# Substitutions in a nanobody designed against a bacterial cation transport regulator

A helical alanine is the most distinctive residue of this site on a bacterial cation transport regulator: the starting nanobody (VHH) both packs against it and hydrogen-bonds to its backbone. All structures here are computed, and every binding outcome comes from a prediction of the interface rather than a measurement.

Target sequence: MPYDSRDDIPDSARKVLPPHARTIYKEAFNSAWDEYDKPGDRRGDSSREETGHAVAWKAVEAKYKKGDDGNWHPKS

Starting nanobody: QLQLVESGGGLVQAGGSMRLSCAASKNIIFRDMGWHRQAPGKQRELVAKIYLDNPDYADSVKGRFTISRDNTKNTVYLQMNSLKVEDTAVYYCAAYTLILGRLYWGQGTQVTVSS

Computed backbone of the complex, before any changes:
Amino acid sequence: MPYDSRDDIPDSARKVLPPHARTIYKEAFNSAWDEYDKPGDRRGDSSREETGHAVAWKAVEAKYKKGDDGNWHPKS
Amino acid sequence: QLQLVESGGGLVQAGGSMRLSCAASKNIIFRDMGWHRQAPGKQRELVAKIYLDNPDYADSVKGRFTISRDNTKNTVYLQMNSLKVEDTAVYYCAAYTLILGRLYWGQGTQVTVSS
């Protein structure tokens, strides 16, 4: 399901991502969700959702890295 | 459906410059975007790709070509400098997501570099 707010993303992401990274997560997820509504997508909503989360983490990982404390921080 | 339209190709002398544009019909912010080319009798090859702000280049074009994007225009660019005759090819814009493995292609634009 698309997210309205960066605070509506899954708890596992929300708890470890700083505010800007949560925004990236939400926007990437929602973009992927919309994209996968195309013809030829034969999987159900759970596969669409799993794909959305994978795309969201890819976008976060492009700009942030997981620290030793388990929280995510901007890349230098 | 996502559609990609290339423009900017043509004839240019060796040593010259040219900029290609790729207009997308939908939001491309979170897509891997790229330029490929196919010379006569050769396989299509990756020239440059970009994800968010992170470009990557084929060795044959490093230092001469620059890929960029303008997300407010849903457009990807390829700035080609110091062109060589071996850069002659049809250039294709490509878009995909790694998760789905789908690849969307434009129709291509011809670049011809004359000596």

Numbering is sequential along each chain, with no antibody scheme. Target residues are marked as such, and all others belong to the binder.

The alanine is target A59. In the starting model, F30 of CDR1 lies against target E27, A28, S31 and A59. In CDR2, L52 touches target A59, while Y51 covers target K58, A59 and A62 and makes the backbone hydrogen bond. R31, D32 and D53 form salt bridges with target E35, K58 and K63, respectively, and I99 of CDR3 rests on target T51, A54 and V55. Each round modifies the best design so far, called the reference, and is compared with it.

## Round 1: N54I

N54I improves predicted affinity over the starting design. In CDR2, N54 only grazes target A62, whereas I54 packs against it. A branched hydrocarbon probably suits the alanine methyl group better than a polar amide does. R31 loses its packing against target E35, but the balance is favorable and N54I is carried forward.

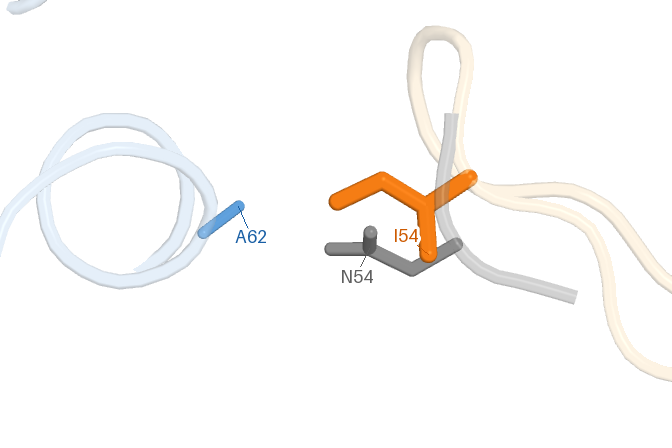
N54I beside target A62, with the old side chain in gray, the new one in orange and target residues in blue. Only one of the repeated predictions is pictured each time, with dashes for its possible hydrogen bonds; the discussion ignores those that don't recur across predictions.

## Round 2: Y51F+R102P

The predicted effect of Y51F+R102P is unfavorable for binding. F51 still covers target K58, A59 and A62, but it lacks the hydroxyl and loses the hydrogen bond to the target A59 backbone. In CDR3, proline removes the marginal contact of R102 with target D41 and may constrain the loop. Either substitution could be responsible, and the reference stands.

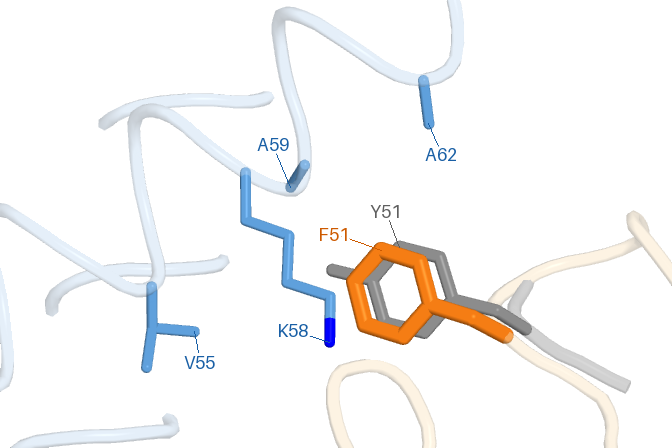
Y51F with target V55, K58, A59 and A62.

## Round 3: D53E+L98V

The D53E+L98V variant reduces modelled binding relative to the reference. Glutamate keeps the charge of D53 yet loses its salt bridge to target K63, suggesting that side-chain length matters. In CDR3, L98 lies against target A32, E35 and V55, while the shorter valine meets target K58 instead. The two effects cannot be separated, and neither substitution is kept.

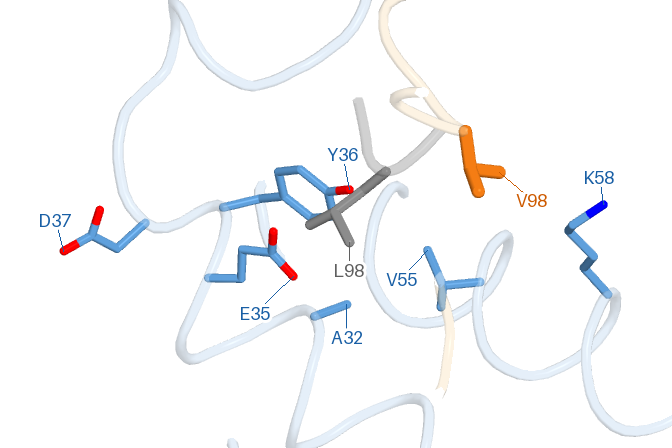
L98V with target A32, E35, Y36, D37, V55 and K58.

## Round 4: Y96E+L100G

With Y96E+L100G in place, predicted binding rises. Y96 has no stable target contact, but E96 forms a salt bridge from CDR3 to target K58, the lysine also engaged by D32. Glycine gives up only the faint contacts of L100 with target D41 and R43. The new charge pair is a plausible cause, although removing a leucine from charged surroundings may also help. Both substitutions enter the reference.

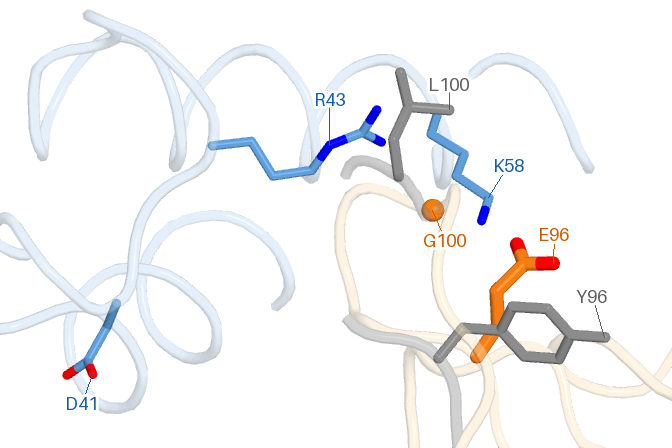
Y96E+L100G with target D41, R43 and K58.

## Round 5: D53P

The computed consequence of D53P is weakened binding. Proline packs against target K63 but cannot replace the aspartate's salt bridge. New packing of L98 on target V55 and of I99 on target Y36 does not compensate. This single substitution suggests that the lysine is better served by a carboxylate than by nonpolar contact, and D53 stays.

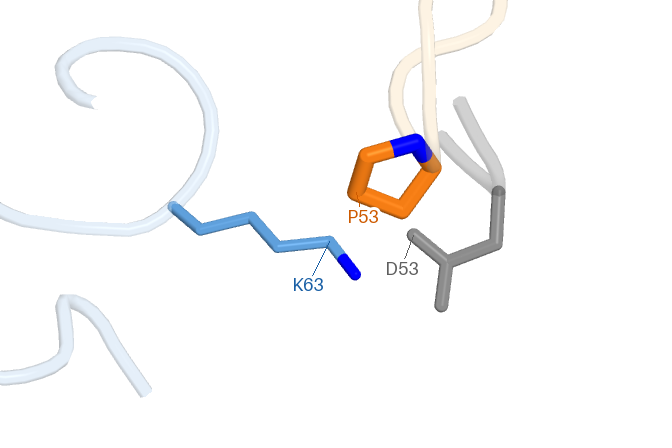
D53P beside target K63.

## Round 6: F30K+L52E

Predicted affinity for F30K+L52E is greatly diminished versus the reference. There, F30 covers target E27, A28, S31 and A59, and L52 now leans on target K63. The variant cannot be placed reliably on the target, so its contacts are unknown. Introducing charges at these hydrophobic packing positions is probably costly, and the pair is dropped.

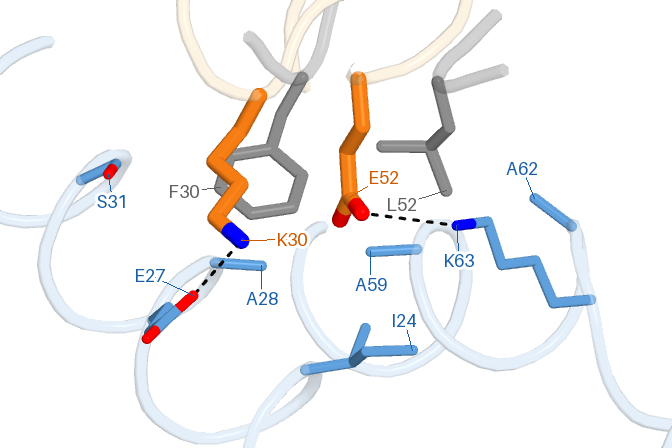
F30K+L52E with target E27, A28, S31, A59 and K63.

## Round 7: Y51F+L98A

Y51F+L98A has an unfavorable effect on modelled binding. F51 again loses the hydrogen bond to target A59. A98 keeps the backbone hydrogen bond that L98 makes to target Y36 and adds one to target K58, but its packing shifts from target A32, E35 and Y36 to target V55 and K58. T97 also gains contact with target Y36, and I99 with target A54 and V55. These additions apparently do not repay the losses, and the reference is unchanged.

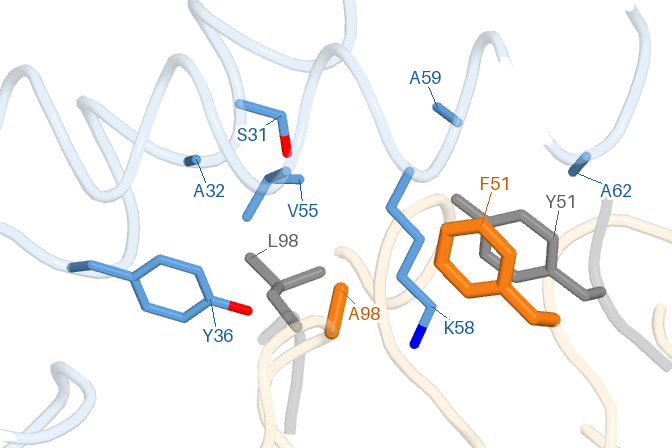
Y51F+L98A with target A32, Y36, V55, K58, A59 and A62.

## Round 8: I54S+L98D

Relative to the reference, I54S+L98D reduces predicted binding. Serine loses the packing of I54 against target A62. D98 forms a salt bridge with target K58, but gives up the leucine's packing on target A32, E35 and Y36 and the backbone hydrogen bond to that tyrosine. Elsewhere, R31 gains packing and a hydrogen bond with target Y36, and I99 meets target K58. The lost nonpolar contact may outweigh these gains. Neither substitution is kept.

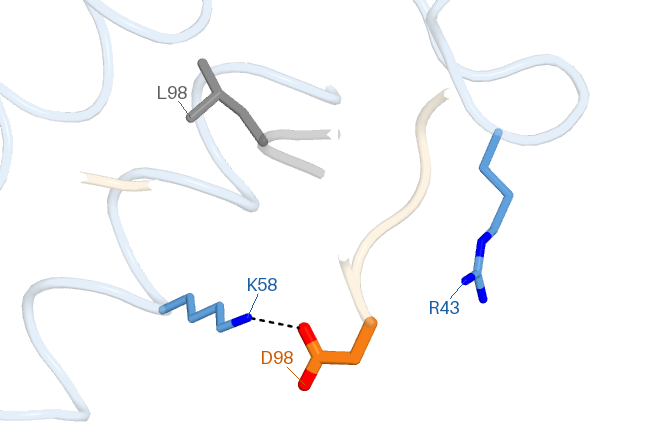
L98D with target R43 and K58, the old binder superimposed on the new pose.

## Round 9: Y51F+L52P

With Y51F+L52P in place, computed binding falls sharply. No trustworthy pose remains to compare with the reference, where Y51 hydrogen-bonds to target A59 and L52 touches target K63. Earlier variants containing Y51F keep a pose, so proline may be distorting CDR2, although it is not tested alone. The reference stands.

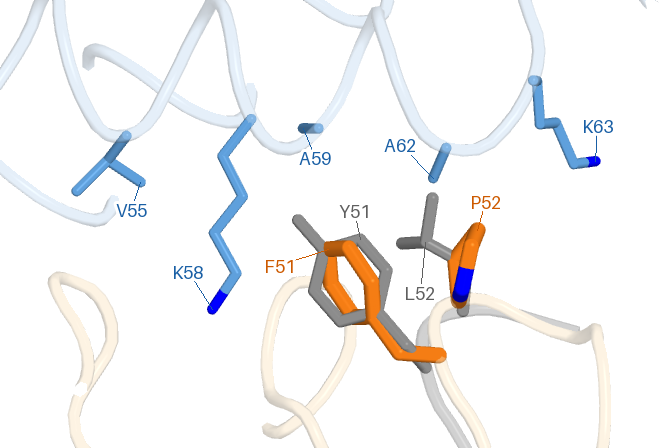
Y51F+L52P with target V55, K58, A59, A62 and K63.

## Round 10: F30Y+G101A

The expected consequence of F30Y+G101A is preserved binding. Y30 covers target E27, A28, S31 and A59 just as phenylalanine does, suggesting room for a hydroxyl on the ring. Position 101 in CDR3 makes no lasting contact as either glycine or alanine. N27 gains a hydrogen bond to target S31 without a clear overall benefit, and the pair is not adopted.

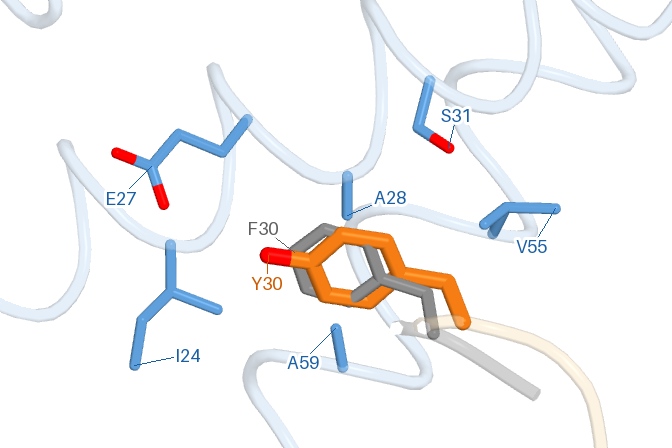
F30Y with target I24, E27, A28, S31, V55 and A59.

## Round 11: D53W

D53W leaves predicted affinity far below that of the reference. The salt bridge to target K63 disappears, and tryptophan finds no stable contact in its place. The penalty exceeds that of proline, perhaps because proline still touches the lysine or because the bulky indole is hard to accommodate in CDR2. D53 is retained.

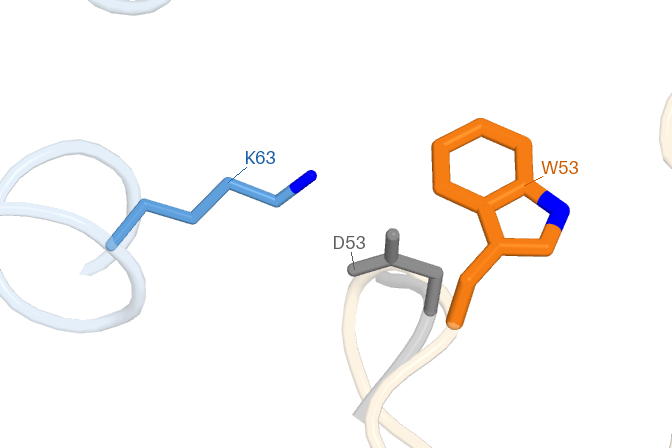
D53W beside target K63.

## Round 12: L52Q+T97V

The modelled effect of L52Q+T97V is strongly unfavorable for binding. Q52 exchanges the leucine's packing on target K63 for a hydrogen bond to the target A59 backbone. Position 97 in CDR3 only brushes target Y36, before and after. An amide may cost more to remove from water than its new bond returns, but the contacts do not fully explain so large a loss. Both substitutions are set aside.

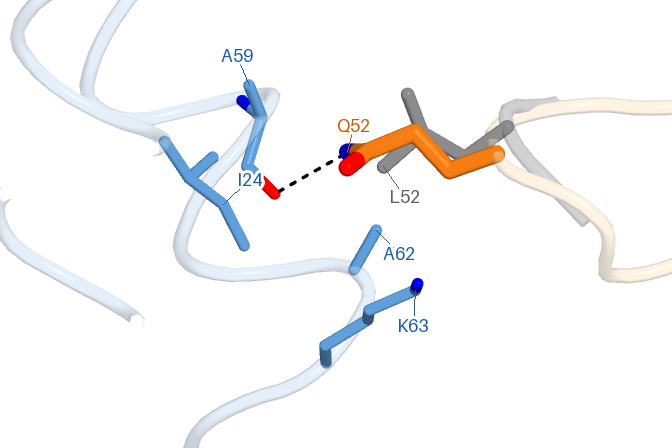
L52Q with target I24, A59, A62 and K63.

## Round 13: F30M+Y51W

The F30M+Y51W variant greatly reduces predicted binding. In the reference, the rings of F30 and Y51 both meet target A59, whereas the variant has no dependable placement. Methionine removes one flat, rigid ring, and tryptophan enlarges the other and lacks its hydroxyl. Either could spoil the fit around the alanine, and neither is carried forward.

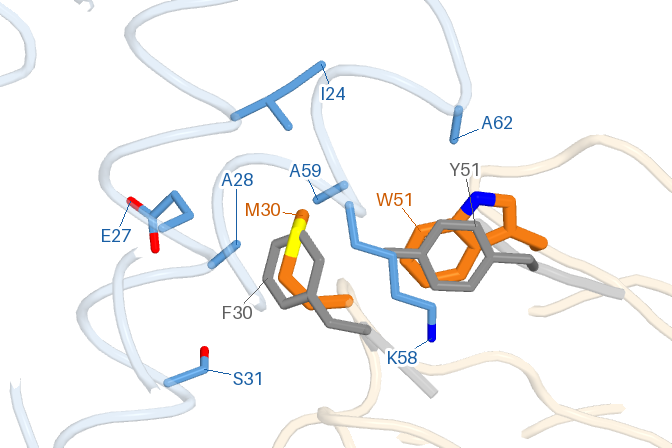
F30M+Y51W with target E27, A28, S31, K58, A59 and A62.

## Round 14: F30L+I54D

With F30L+I54D in place, expected binding drops steeply. The modelled complex is too uncertain for contacts to be assigned. Leucine may cover target A28 and A59 less well than the F30 ring, while aspartate puts a charge where I54 meets the methyl group of target A62. Their shares of the loss are unresolved, and the reference is kept.

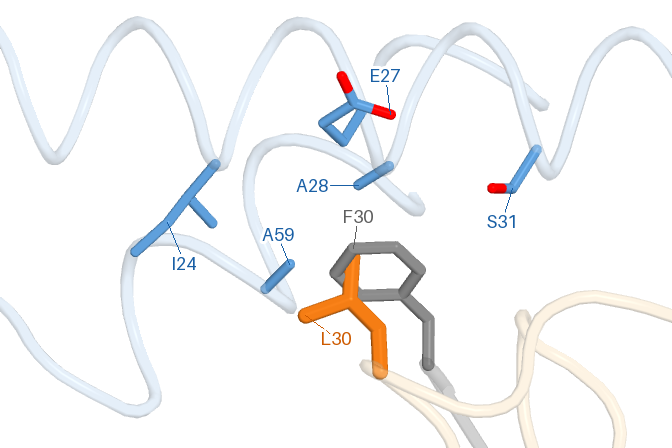
F30L with target I24, E27, A28, S31 and A59.

## Round 15: P55T+G101D

The predicted consequence of P55T+G101D is strengthened binding. Position 55 in CDR2 has no stable target contact in either form. D101, unlike glycine, lightly touches target R43, though without a salt bridge. L98 gains packing on target V55 and I99 on target Y36, while F30 loses target S31. Attraction to the arginine or altered loop geometry could contribute, but these small contact changes do not settle the cause. Both substitutions join the reference.

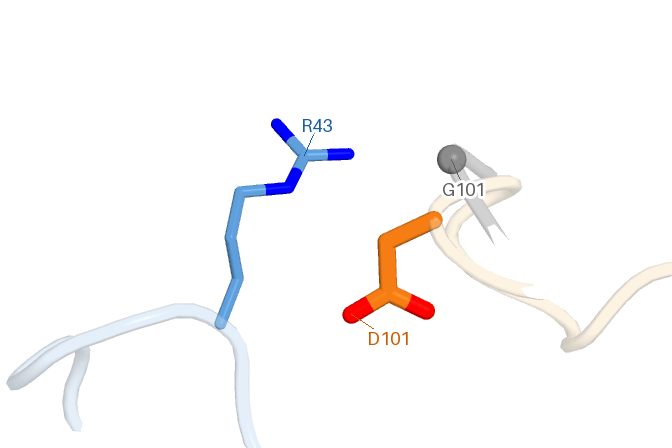
G101D beside target R43.

## Round 16: K26R+T97S

K26R+T97S retains about the same predicted affinity as the reference. In CDR1, R26 packs against target E35, which K26 only skims. S97, like threonine, stays in marginal contact with target Y36. Both substitutions conserve side-chain chemistry at the edge of the interface, which may be why they matter little. Neither is adopted.

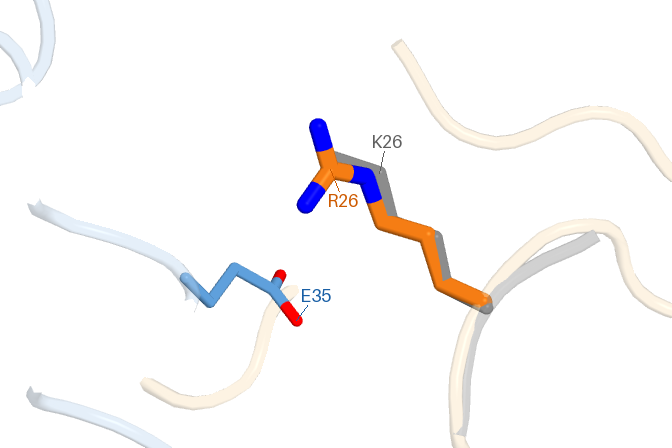
K26R beside target E35.

## Round 17: I54S+L98F

I54S+L98F is computed to be unfavorable for binding. S54 again loses contact with target A62. F98 keeps the leucine's packing on target A32, E35, Y36 and V55 and extends to target S31, but its backbone no longer hydrogen-bonds to target Y36. L52 gains contact with target A59. The wider packing seems not to offset the losses at the two positions, so the reference stands.

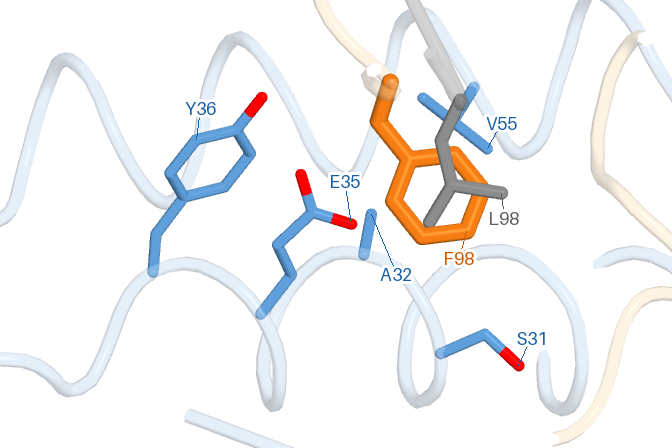
L98F with target S31, A32, E35, Y36 and V55.

## Round 18: Y51F+L98P

Relative to the reference, Y51F+L98P severely reduces modelled binding. F51 loses both the hydrogen bond to target A59 and the packing on target A62. P98 only grazes target E35, T51 and V55, and the backbone hydrogen bond to target Y36 is gone. I99 leaves target R43 and meets target T51, consistent with proline reshaping CDR3. Although F30 regains target S31 and L52 reaches target A59, the pair is rejected.

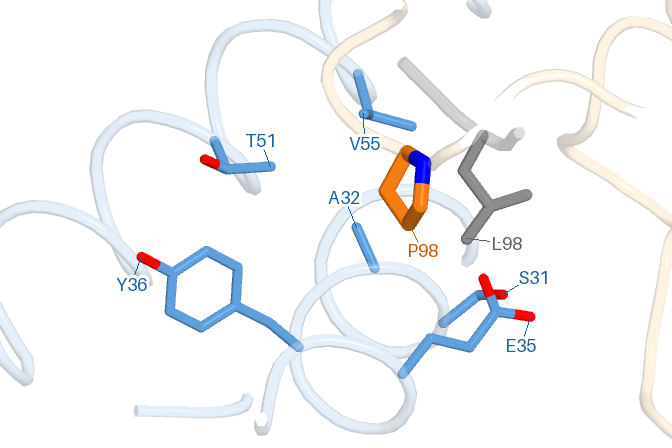
L98P with target S31, A32, E35, Y36, T51 and V55.

## Round 19: I99T

With I99T in place, predicted binding stays level. I99 lies against target Y36 and R43, while the smaller threonine keeps only the tyrosine contact. Packing on the arginine therefore appears dispensable, at least when another β-branched residue fills this CDR3 position. With no clear gain, I99 stays.

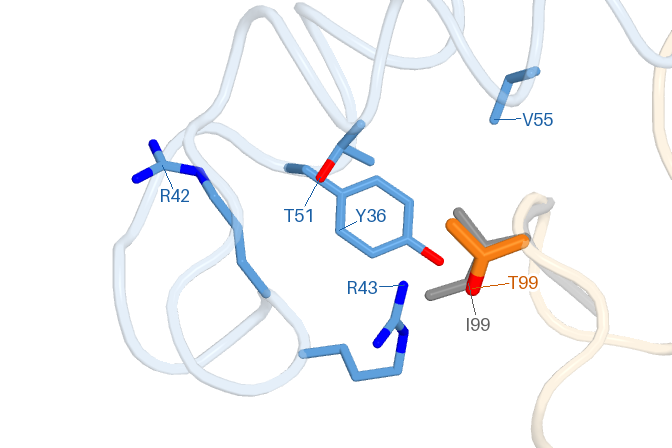
I99T with target Y36, R42, R43, T51 and V55.

## The resulting design and the preferences of the site

The best design is the reference from round 15, carrying N54I+P55T+Y96E+L100G+G101D. Its predicted binding is far better than that of the start, and its interface is modelled with moderate confidence.

Final nanobody: QLQLVESGGGLVQAGGSMRLSCAASKNIIFRDMGWHRQAPGKQRELVAKIYLDITDYADSVKGRFTISRDNTKNTVYLQMNSLKVEDTAVYYCAAETLIGDRLYWGQGTQVTVSS

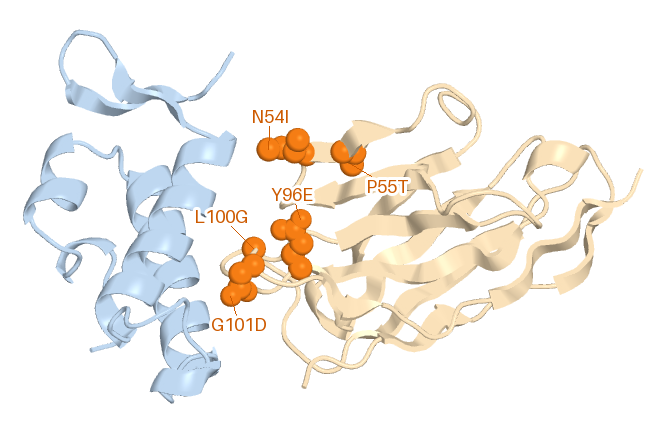
The final complex, with the target in pale blue, the binder in pale orange and the side chains that differ from the start as orange spheres.

The predictions favor aromatic and aliphatic side chains over the small residues of the target's helices. That means phenylalanine or tyrosine at position 30 against target A28 and A59, tyrosine at 51 with its hydrogen bond to the target A59 backbone, and isoleucine at 54 against target A62. Leucine is favored at 52, beside target K63, and at 98, where it covers target A32, E35, Y36 and V55 while its backbone bonds to target Y36. Of these preferences, only the one at 54 rests on a single substitution, and the rest are inferred from pairs.

Around this packing, the models favor complementary charges: R31 for target E35, D32 for target K58 and, with the most direct support, D53 for target K63. Acidic residues at 96 and 101 each belong to a favorable pair, although neither is among the firm contacts of the final model. Positions 26 and 99 tolerate the modest changes tried.

The predictions disfavor replacing D53, as well as variants with a nonaromatic residue at 30, a different ring at 51, a polar residue at 52 or 54, or proline at 52. Every variant that replaces L98 also fares worse. New contacts elsewhere generally do not make up for disturbing these positions.